# Designing a minibinder for a Nudix hydrolase domain

The target is a Nudix hydrolase domain-containing protein from Actinomycetota.

Target sequence: MPGSGDGWITLASGRVMWGRYGAAGLLLCHRDDKATDRVLLARRAHWVHGGNGLWSVPGGAIDAEESPVEAALREFDEEIGAVPPGWRLAGIHEVVVEPGVWSYHTCCAFVDERPHYDATLSLENDEAQWWTIDELTDLPLFGPFEDALPDLLRILTAER

Starting binder: NDDDDKKKKKFKRVLRKIVKVLLFPEYFMSKISPEKLKKTKEFRKEIESYNSDTNTEDLVKKTKKFFEEN

Modelled complex:
């Protein structure tokens, strides 16, 4: 009946994950005229469980019958703001935590502008900001995002 | 009609988001602070009592204030 993906699921390993159908996030990238890439990250709110205060890709639980891209766009709109028109998908990175049960999807997309995003009304994030790839090495990154970063960068650099 | 449906969908999504952020401390605080767990559960019940005519921005602000105070 309800199509919500909200809820805890316990994996065979005993790990507890949020999202009955997995989770998805949107990694926006802007490439300027000098070929400098900047990505939009959000700092996890101090009250969230797991990685509070760390920078990551904004995202959340996938709802029933929702594609990972649809979920990523919806969560971004709910928490961060409007995705610039003309965005284009560069690729989707999937971390399969338990096959057929739970995966995390990072949807990588390019945009032609870098709006300022005000996270004042975000419940899950305390702020949002654009960072160059070089600047990421100085940020306290959410572990799963940090672990995925080499693969995410491959997706972004493959985009011409 | 369509406007009422959009308002109900937005209210439901905001409510789901509020409940989601409250469930993390409910889970975590069961191991640390029974008093904070009780306050969080009481707040969640209050939030869940609102209907779709409620201003969703006010609910978000009320929730953030709860976290600042607790």
């Amino acid at each position: 009946m309800p199509g919500s993906g909200d809820g805890w699921i316990t994996l065979a390993s005993g790990r507890v994950m949020w999202g009955r159908y997995g989770a998805a996030g949107l990694l926006l990238c802007h490439r300027d005229d000098k070929a400098t890439d900047r990505v939009l990250l959000a700092r996890r709110a101090h009250w969230v469980h797991g990685g509070n205060g760390l920078w990551s890709v904004p995202g959340g639980a996938i709802d029933a019958e929702e594609s990972p891209v649809e979920a990523a766009l919806r969560e971004f709109d709910e928490e961060i703001g409007a995705v610039p028109p003309g965005w284009r998908l560069a690729g989707i990175h999937e971390v399969v935590v338990e096959p057929g049960v739970w995966s995390y999807h990072t949807c990588c997309a390019f945009v032609d502008e870098r709006p300022h995003y005000d996270a004042t009304l975000s419940l899950e994030n305390d702020e949002a900001q654009w960072w160059t790839i070089d600047e990421l090495t100085d940020l306290p990154l959410f572990g799963p995002f940090e672990d995925a970063l080499p693969d995410l960068l491959r997706i972004l650099t493959a985009e011409r | 009609n369509d406007d009422d449906d959009k308002k109900k969908k937005k209210f439901k999504r905001v409510l789901r988001k509020i409940v989601k952020v409250l469930l993390f401390p409910e889970y975590f605080m069961s191991k640390i602070s029974p008093e904070k767990l009780k306050k969080t559960k009481e707040f969640r019940k209050e939030i869940e009592s609102y209907n779709s005519d409620t201003n969703t921005e006010d609910l978000v602000k009320k929730t953030k204030k709860f976290f600042e105070e607790n």

Every structure and binding outcome here is a computational prediction, not a measurement.

## 1. R16Q and K20E

On the binder's first helix, Arg16 hydrogen-bonds to target Ser4 and pairs with Asp6 and Asp63, while Lys20 touches target Trp18 and pairs with Glu124. Say we engineer in R16Q and K20E. Gain, loss, or no real change in binding?

No real change is predicted, so the starting design remains the current lead. Both replacements give up their salt bridges, but the binder shifts: Gln16 hydrogen-bonds to the target's Asp6 backbone, and Glu20 still touches Trp18. New contacts elsewhere may compensate.

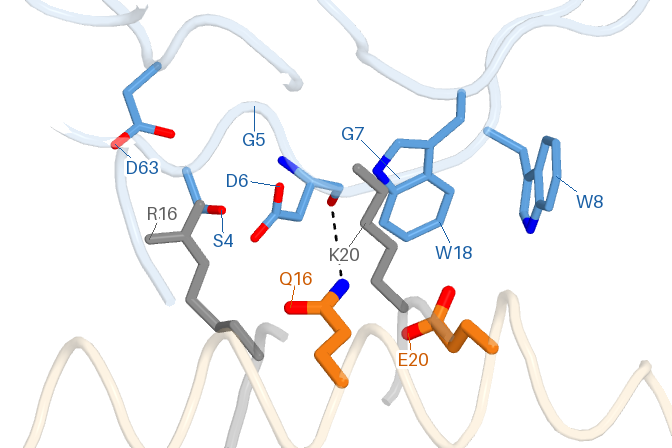
R16Q and K20E near target Asp6, Trp18 and Asp63, with old side chains gray, new ones orange and target residues blue. Only one of the repeated predictions is pictured each time, with dashes for its possible hydrogen bonds; the description keeps to bonds found in a majority of the models.

## 2. K20Q and K64F

Binder Lys20 pairs with target Glu124. On the third helix, Lys64 lies against target Trp47 and hydrogen-bonds to the backbone of Thr120 and Ser122. Sort K20Q with K64F into one of three bins: stronger binder, weaker binder, or no change.

Weaker binder, by prediction, with no reliable placement on the target. Phenylalanine's ring cannot donate hydrogen bonds and glutamine cannot form a salt bridge, so either could be responsible.

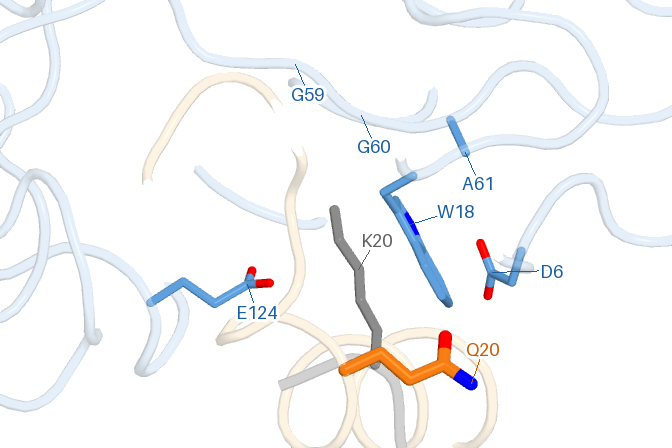
K20Q near target Asp6, Trp18 and Glu124.

## 3. E57K and E68K

On the binder's third helix, Glu57 rests against target Leu121, and Glu68 has no lasting contact. Would you call E57K with E68K a gain or a loss for binding?

Seemingly neither; the prediction is a wash, and the current lead stays. Lys57 still meets target Leu121 and Lys68 finds no steady partner, suggesting that charge matters little at these positions here.

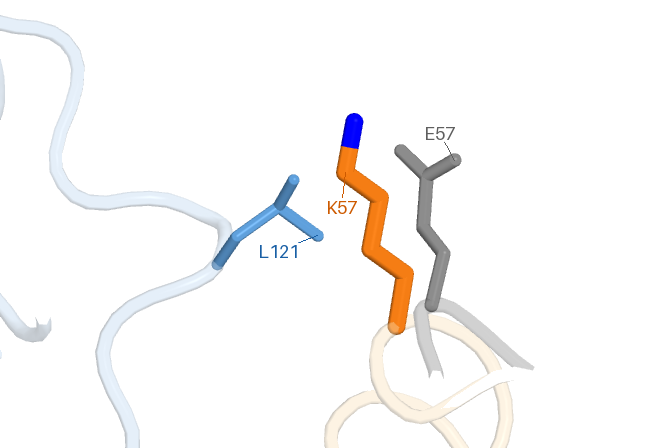
E57K beside target Leu121.

## 4. K17R and V21L

Binder Lys17 pairs with target Glu75, Glu78, Glu79 and Glu124. One turn along, Val21 touches target Leu123 and Glu124. Say we introduce K17R and V21L. Gain, loss, or no real change?

A predicted gain, and this candidate becomes the current lead. Arg17 pairs with three of those glutamates, despite nearing target Arg74, and Leu21 adds target Val48. The binder shifts, bringing its Phe24 and Phe28 to target Trp8 and its Tyr27 to Val16. Arginine's broad charged group plausibly suits the acidic cluster, though neither replacement is tested alone.

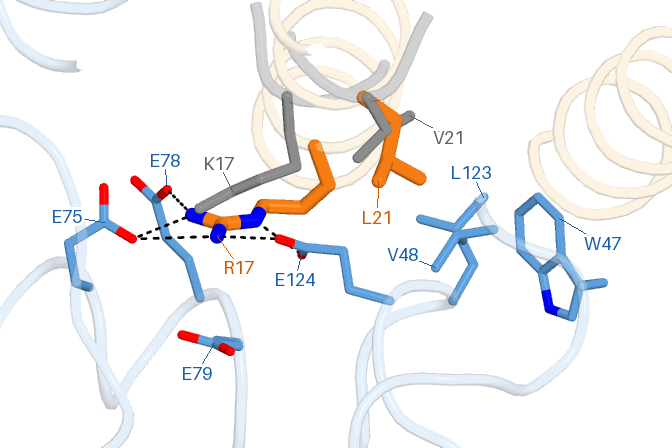
K17R and V21L near target Val48, Glu75, Glu78 and Glu124.

## 5. F24I and P25A

Binder Phe24 lies against target Trp8 and Trp18, its backbone hydrogen-bonding to Trp8. Binder Pro25 has no stable contact. Where do F24I and P25A belong: stronger binder, weaker binder, or no change?

Stronger binder, as modelled, and both are carried forward. Ile24 keeps both tryptophans without the hydrogen bond, Ala25 just grazes target His49, and binder Phe28 now meets His49 too. Isoleucine may fit the tryptophans better, or removing proline may relax the helix.

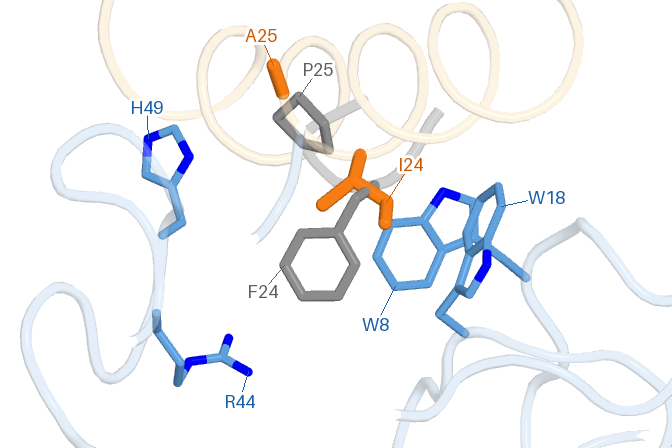
F24I and P25A near target Trp8, Trp18 and His49.

## 6. K20E and E68F

In the current lead, Lys20 touches target Asp6 and Trp18 and pairs with Glu124, while Glu68 hydrogen-bonds to target His46. In your view, is K20E with E68F a gain or a loss?

Seemingly a large loss, with no dependable bound structure predicted. Glu20 would bring negative charge to an acidic patch, and Phe68 cannot keep the hydrogen bond. Candidate 1 tolerates K20E, so the surrounding sequence or the partner replacement probably matters.

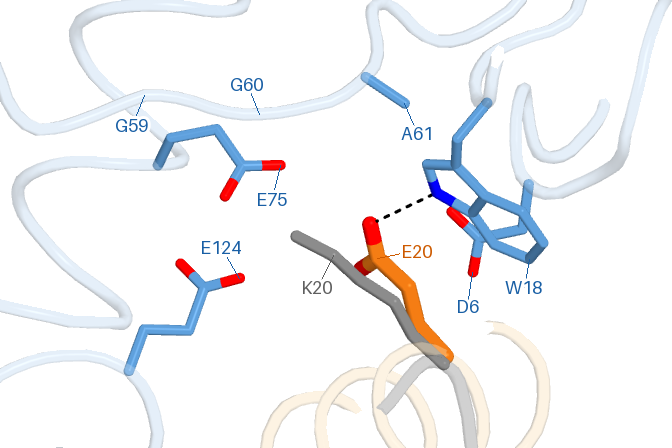
K20E near target Asp6, Trp18 and Glu124.

## 7. R17F and F28I

Binder Arg17 now pairs with target Glu75, Glu78, Glu79 and Glu124, and binder Phe28 leans on target His49. Say we make R17F and F28I. Gain, loss, or no real change?

A large predicted loss, and the binder's position becomes uncertain. An uncharged ring among four carboxylates is the likelier culprit, although Ile28 may contribute.

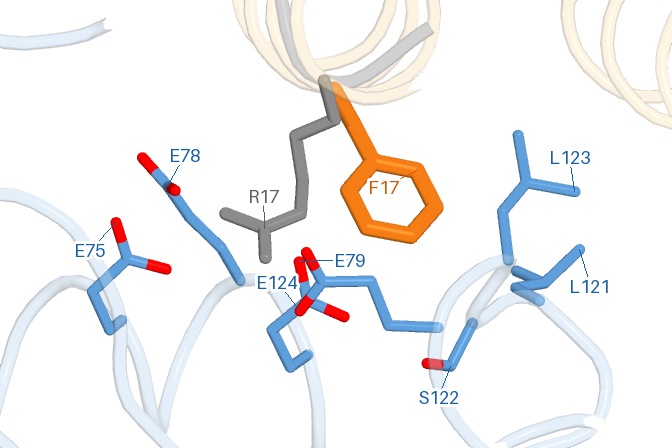
R17F near target Glu75, Glu78, Glu79 and Glu124.

## 8. L21M and F28L

Binder Leu21 contacts target Leu123 and Glu124, and binder Phe28 contacts target His49. Which bin takes L21M with F28L: stronger, weaker, or unchanged?

Weaker, the prediction says. Met21 keeps only target Glu124, while Leu28 still reaches His49. Flexible methionine may fit less snugly, or leucine may cover the histidine less well than a flat ring does.

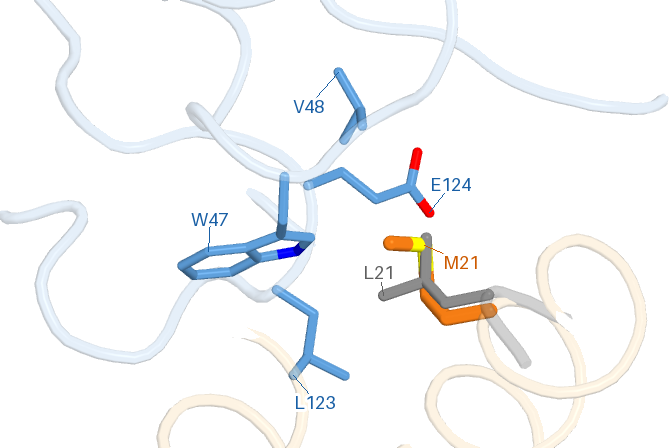
L21M near target Leu123 and Glu124.

## 9. K20E and E68M

Binder Lys20 has its salt bridge to target Glu124, and binder Glu68 its hydrogen bond to target His46. Would you judge K20E with E68M a gain or a loss?

Seemingly a large loss, with no trustworthy arrangement computed. The resemblance to candidate 6 points toward the charge reversal at position 20, but both candidates also remove Glu68.

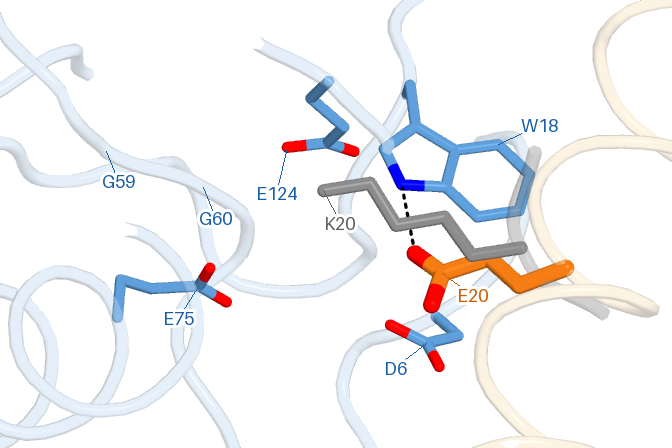
K20E near target Asp6, Glu75 and Glu124.

## 10. L21K and I24V

Binder Leu21 sits against target Leu123 and Glu124, and binder Ile24 against target Trp8 and Trp18. Suppose we build in L21K and I24V. Gain, loss, or no real change?

A large loss is predicted, and no convincing complex emerges. Lysine may bury its charge poorly beside target Leu123, despite the acids nearby, and valine offers the tryptophans less surface.

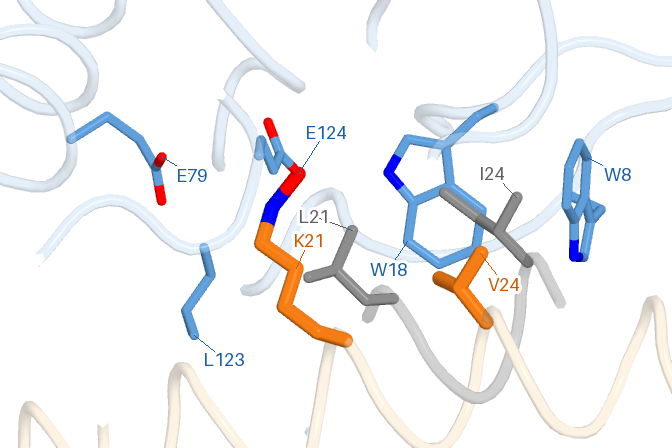
L21K and I24V near target Trp8, Trp18, Leu123 and Glu124.

## 11. R17A and F28Q

Binder Arg17 engages the target's glutamate cluster, and binder Phe28 touches target His49. Sort R17A with F28Q: stronger binder, weaker binder, or no change?

A much weaker binder by prediction, without a settled placement. Alanine cannot form arginine's salt bridges, and glutamine lacks the ring. As in candidate 7, the lost charge is a plausible cause but is not isolated.

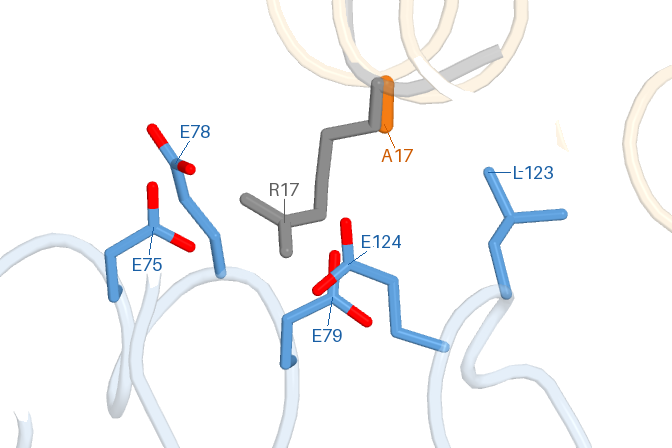
R17A near target Glu75, Glu78, Glu79 and Glu124.

## 12. L21Y and L23S

Binder Leu21 meets target Leu123 and Glu124, while binder Leu23 rests on target Trp18. Do you expect L21Y with L23S to be a gain or a loss?

Seemingly a loss, as computed. Tyr21 trades target Leu123 for Trp47, Ser23 still touches Trp18, and binder Lys20 loses its salt bridge to target Glu124. The bulky ring may disturb its neighbors, and serine provides little nonpolar surface.

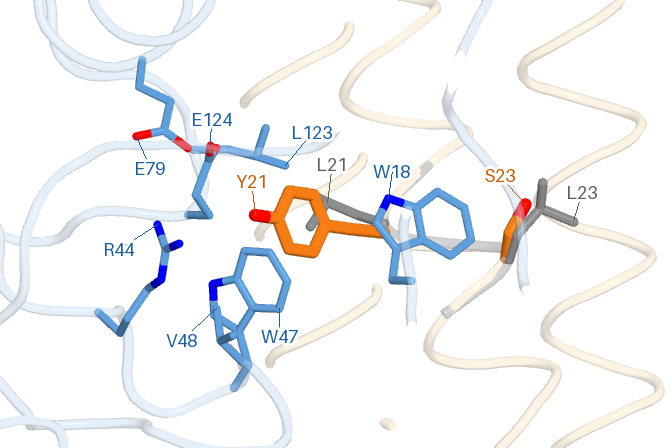
L21Y and L23S near target Trp18, Trp47, Leu123 and Glu124.

## 13. K20M and F67Y

Binder Lys20 lies along target Asp6 and Trp18 and pairs with Glu124. On the third helix, Phe67 contacts target Trp47. Say we try K20M and F67Y. Gain, loss, or no real change?

A large predicted loss, leaving the binding arrangement unresolved. Methionine approximates lysine's length without its charge, which may be costly here. Tyrosine's added hydroxyl could also interfere.

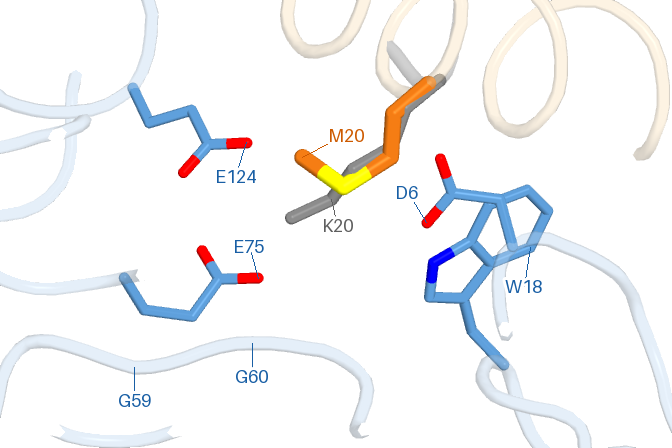
K20M near target Asp6, Trp18 and Glu124.

## 14. R13I and L21V

On the first helix, binder Arg13 pairs with target Asp77 and Glu78, and binder Leu21 touches target Leu123 and Glu124. Place R13I with L21V in a bin: stronger, weaker, or unchanged.

Stronger, by prediction, making this the current lead. Ile13 rests against target Glu78 without salt bridges, Val21 keeps only Glu124, and binder Ile18 picks up target Leu123. The contacts do not readily explain the gain. Since position 21 returns to valine, Leu21 appears dispensable.

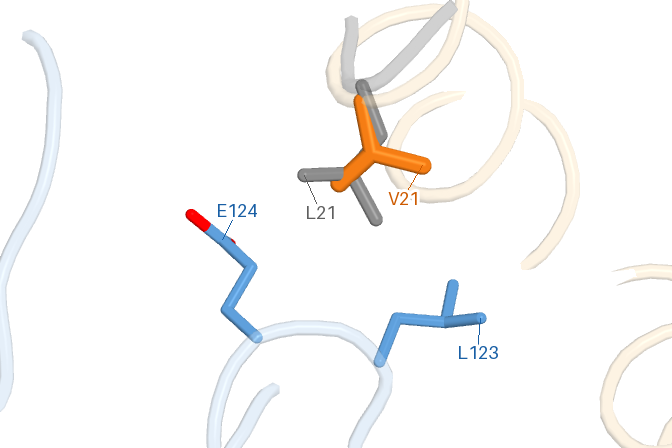
L21V near target Leu123 and Glu124.

## 15. K20M and F67I

Binder Lys20 still touches target Trp18 and pairs with Glu124, and binder Phe67 lies against target Trp47. Is K20M with F67I a gain or a loss, would you say?

Seemingly a large loss; the prediction finds no reliable fit. As in candidate 13, the lysine's charge and the phenylalanine go together, so either may matter.

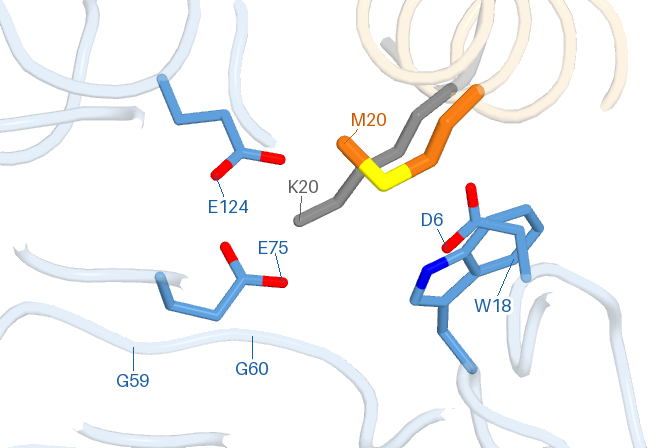
K20M near target Trp18, Glu75 and Glu124.

## 16. I24L and Y27L

Binder Ile24 contacts target Trp8 and Trp18, and binder Tyr27 spans target Trp8 and Val16. Say we engineer in I24L and Y27L. Gain, loss, or no real change?

A large predicted loss. Leu24 keeps both tryptophans, but Leu27 misses target Val16, and binder Lys64 leaves target Trp47. Shape may matter as much as hydrophobicity here, though these modest contact changes hardly explain so large a drop.

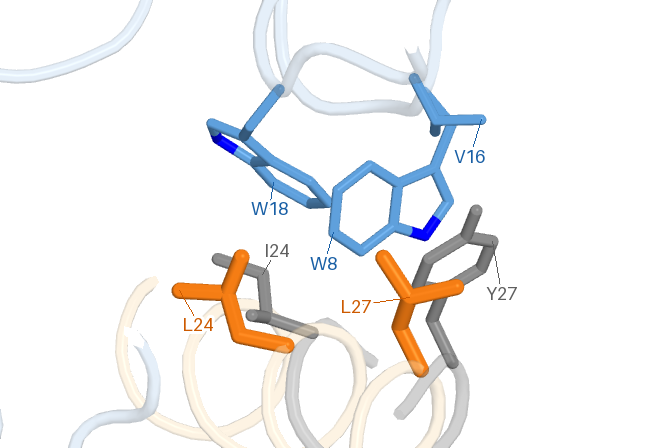
I24L and Y27L near target Trp8, Val16 and Trp18.

## 17. I18L and F28Y

Binder Ile18 touches target Leu123, and binder Phe28 meets target Trp8 and His49. How would you sort I18L with F28Y: stronger binder, weaker binder, or no change?

Weaker binder, as modelled. Leu18 has no steady contact, Tyr28 exchanges target Trp8 for Gly50 while keeping His49, and binder Val60 loses target Leu121. Thinner nonpolar packing probably accounts for the decline.

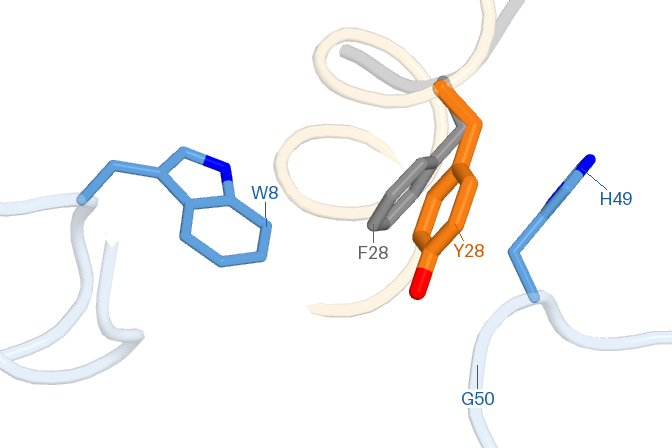
F28Y near target Trp8, His49 and Gly50.

## 18. K20M and I24Y

Binder Lys20 touches target Trp18 and pairs with Glu124, and binder Ile24 lies against target Trp8 and Trp18. In your view, is K20M with I24Y a gain or a loss?

Seemingly a large loss, by prediction. Met20 touches target Asp6 and Trp18 but forms no salt bridge. Tyr24 keeps both tryptophans and hydrogen-bonds to the target's His49 backbone, yet binder Leu23 and Lys64 lose their tryptophan contacts. The new bond apparently cannot offset the missing charge or altered packing.

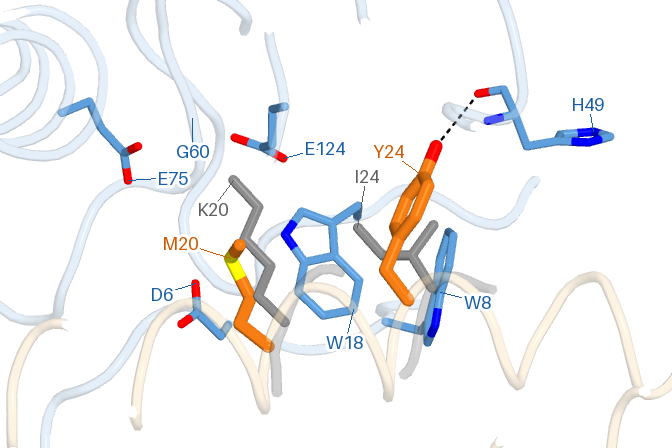
K20M and I24Y near target Trp8, Trp18, His49 and Glu124.

## The final design and what the target favors

Candidate 14 is the best overall. It carries R13I, K17R, F24I and P25A, and is predicted to bind far better than the start, with a confidently modelled interface.

Final binder: NDDDDKKKKKFKIVLRRIVKVLLIAEYFMSKISPEKLKKTKEFRKEIESYNSDTNTEDLVKKTKKFFEEN

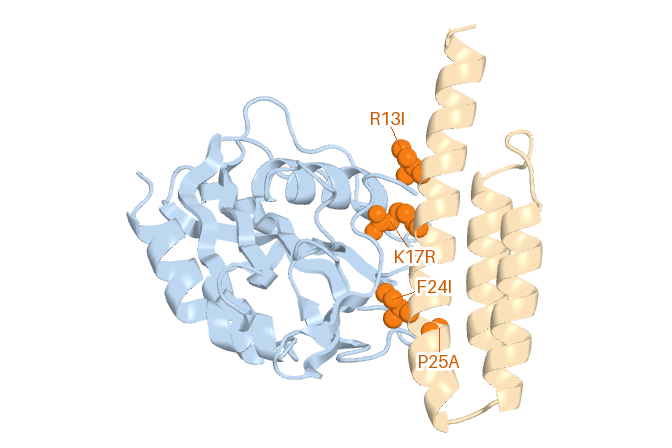
The final complex, with the target pale blue, the binder pale orange and side chains that differ from the start as orange spheres.

Because replacements come in pairs, preferences at single positions are inferences. The predictions favor long, positive side chains facing the target's acids: binder Arg17 at the glutamate cluster, Lys20 at Glu124, and Arg16 at Asp6 and Asp63. Charge is not needed everywhere, since isoleucine serves at binder position 13.

They also favor closely fitted hydrophobic and aromatic side chains. Binder Leu23, Ile24, Tyr27 and Phe28 cover the target surface formed by Trp8, Val16, Trp18 and His49. Binder Ile18 meets target Leu123, and position 21 does best with valine or leucine. On the third helix, binder Val60 and Thr63 contact the target's Leu121–Leu123 loop, Lys64 hydrogen-bonds to its backbone, and Phe67 rests against target Trp47.

The predictions argue against removing the positive charge at binder position 17 or 20, with candidate 1 the only exception, and against placing a long or bulky side chain at 21. Even conservative swaps at Ile24, Tyr27, Phe28 or Phe67 deserve caution, as each appears only in candidates predicted to bind more weakly.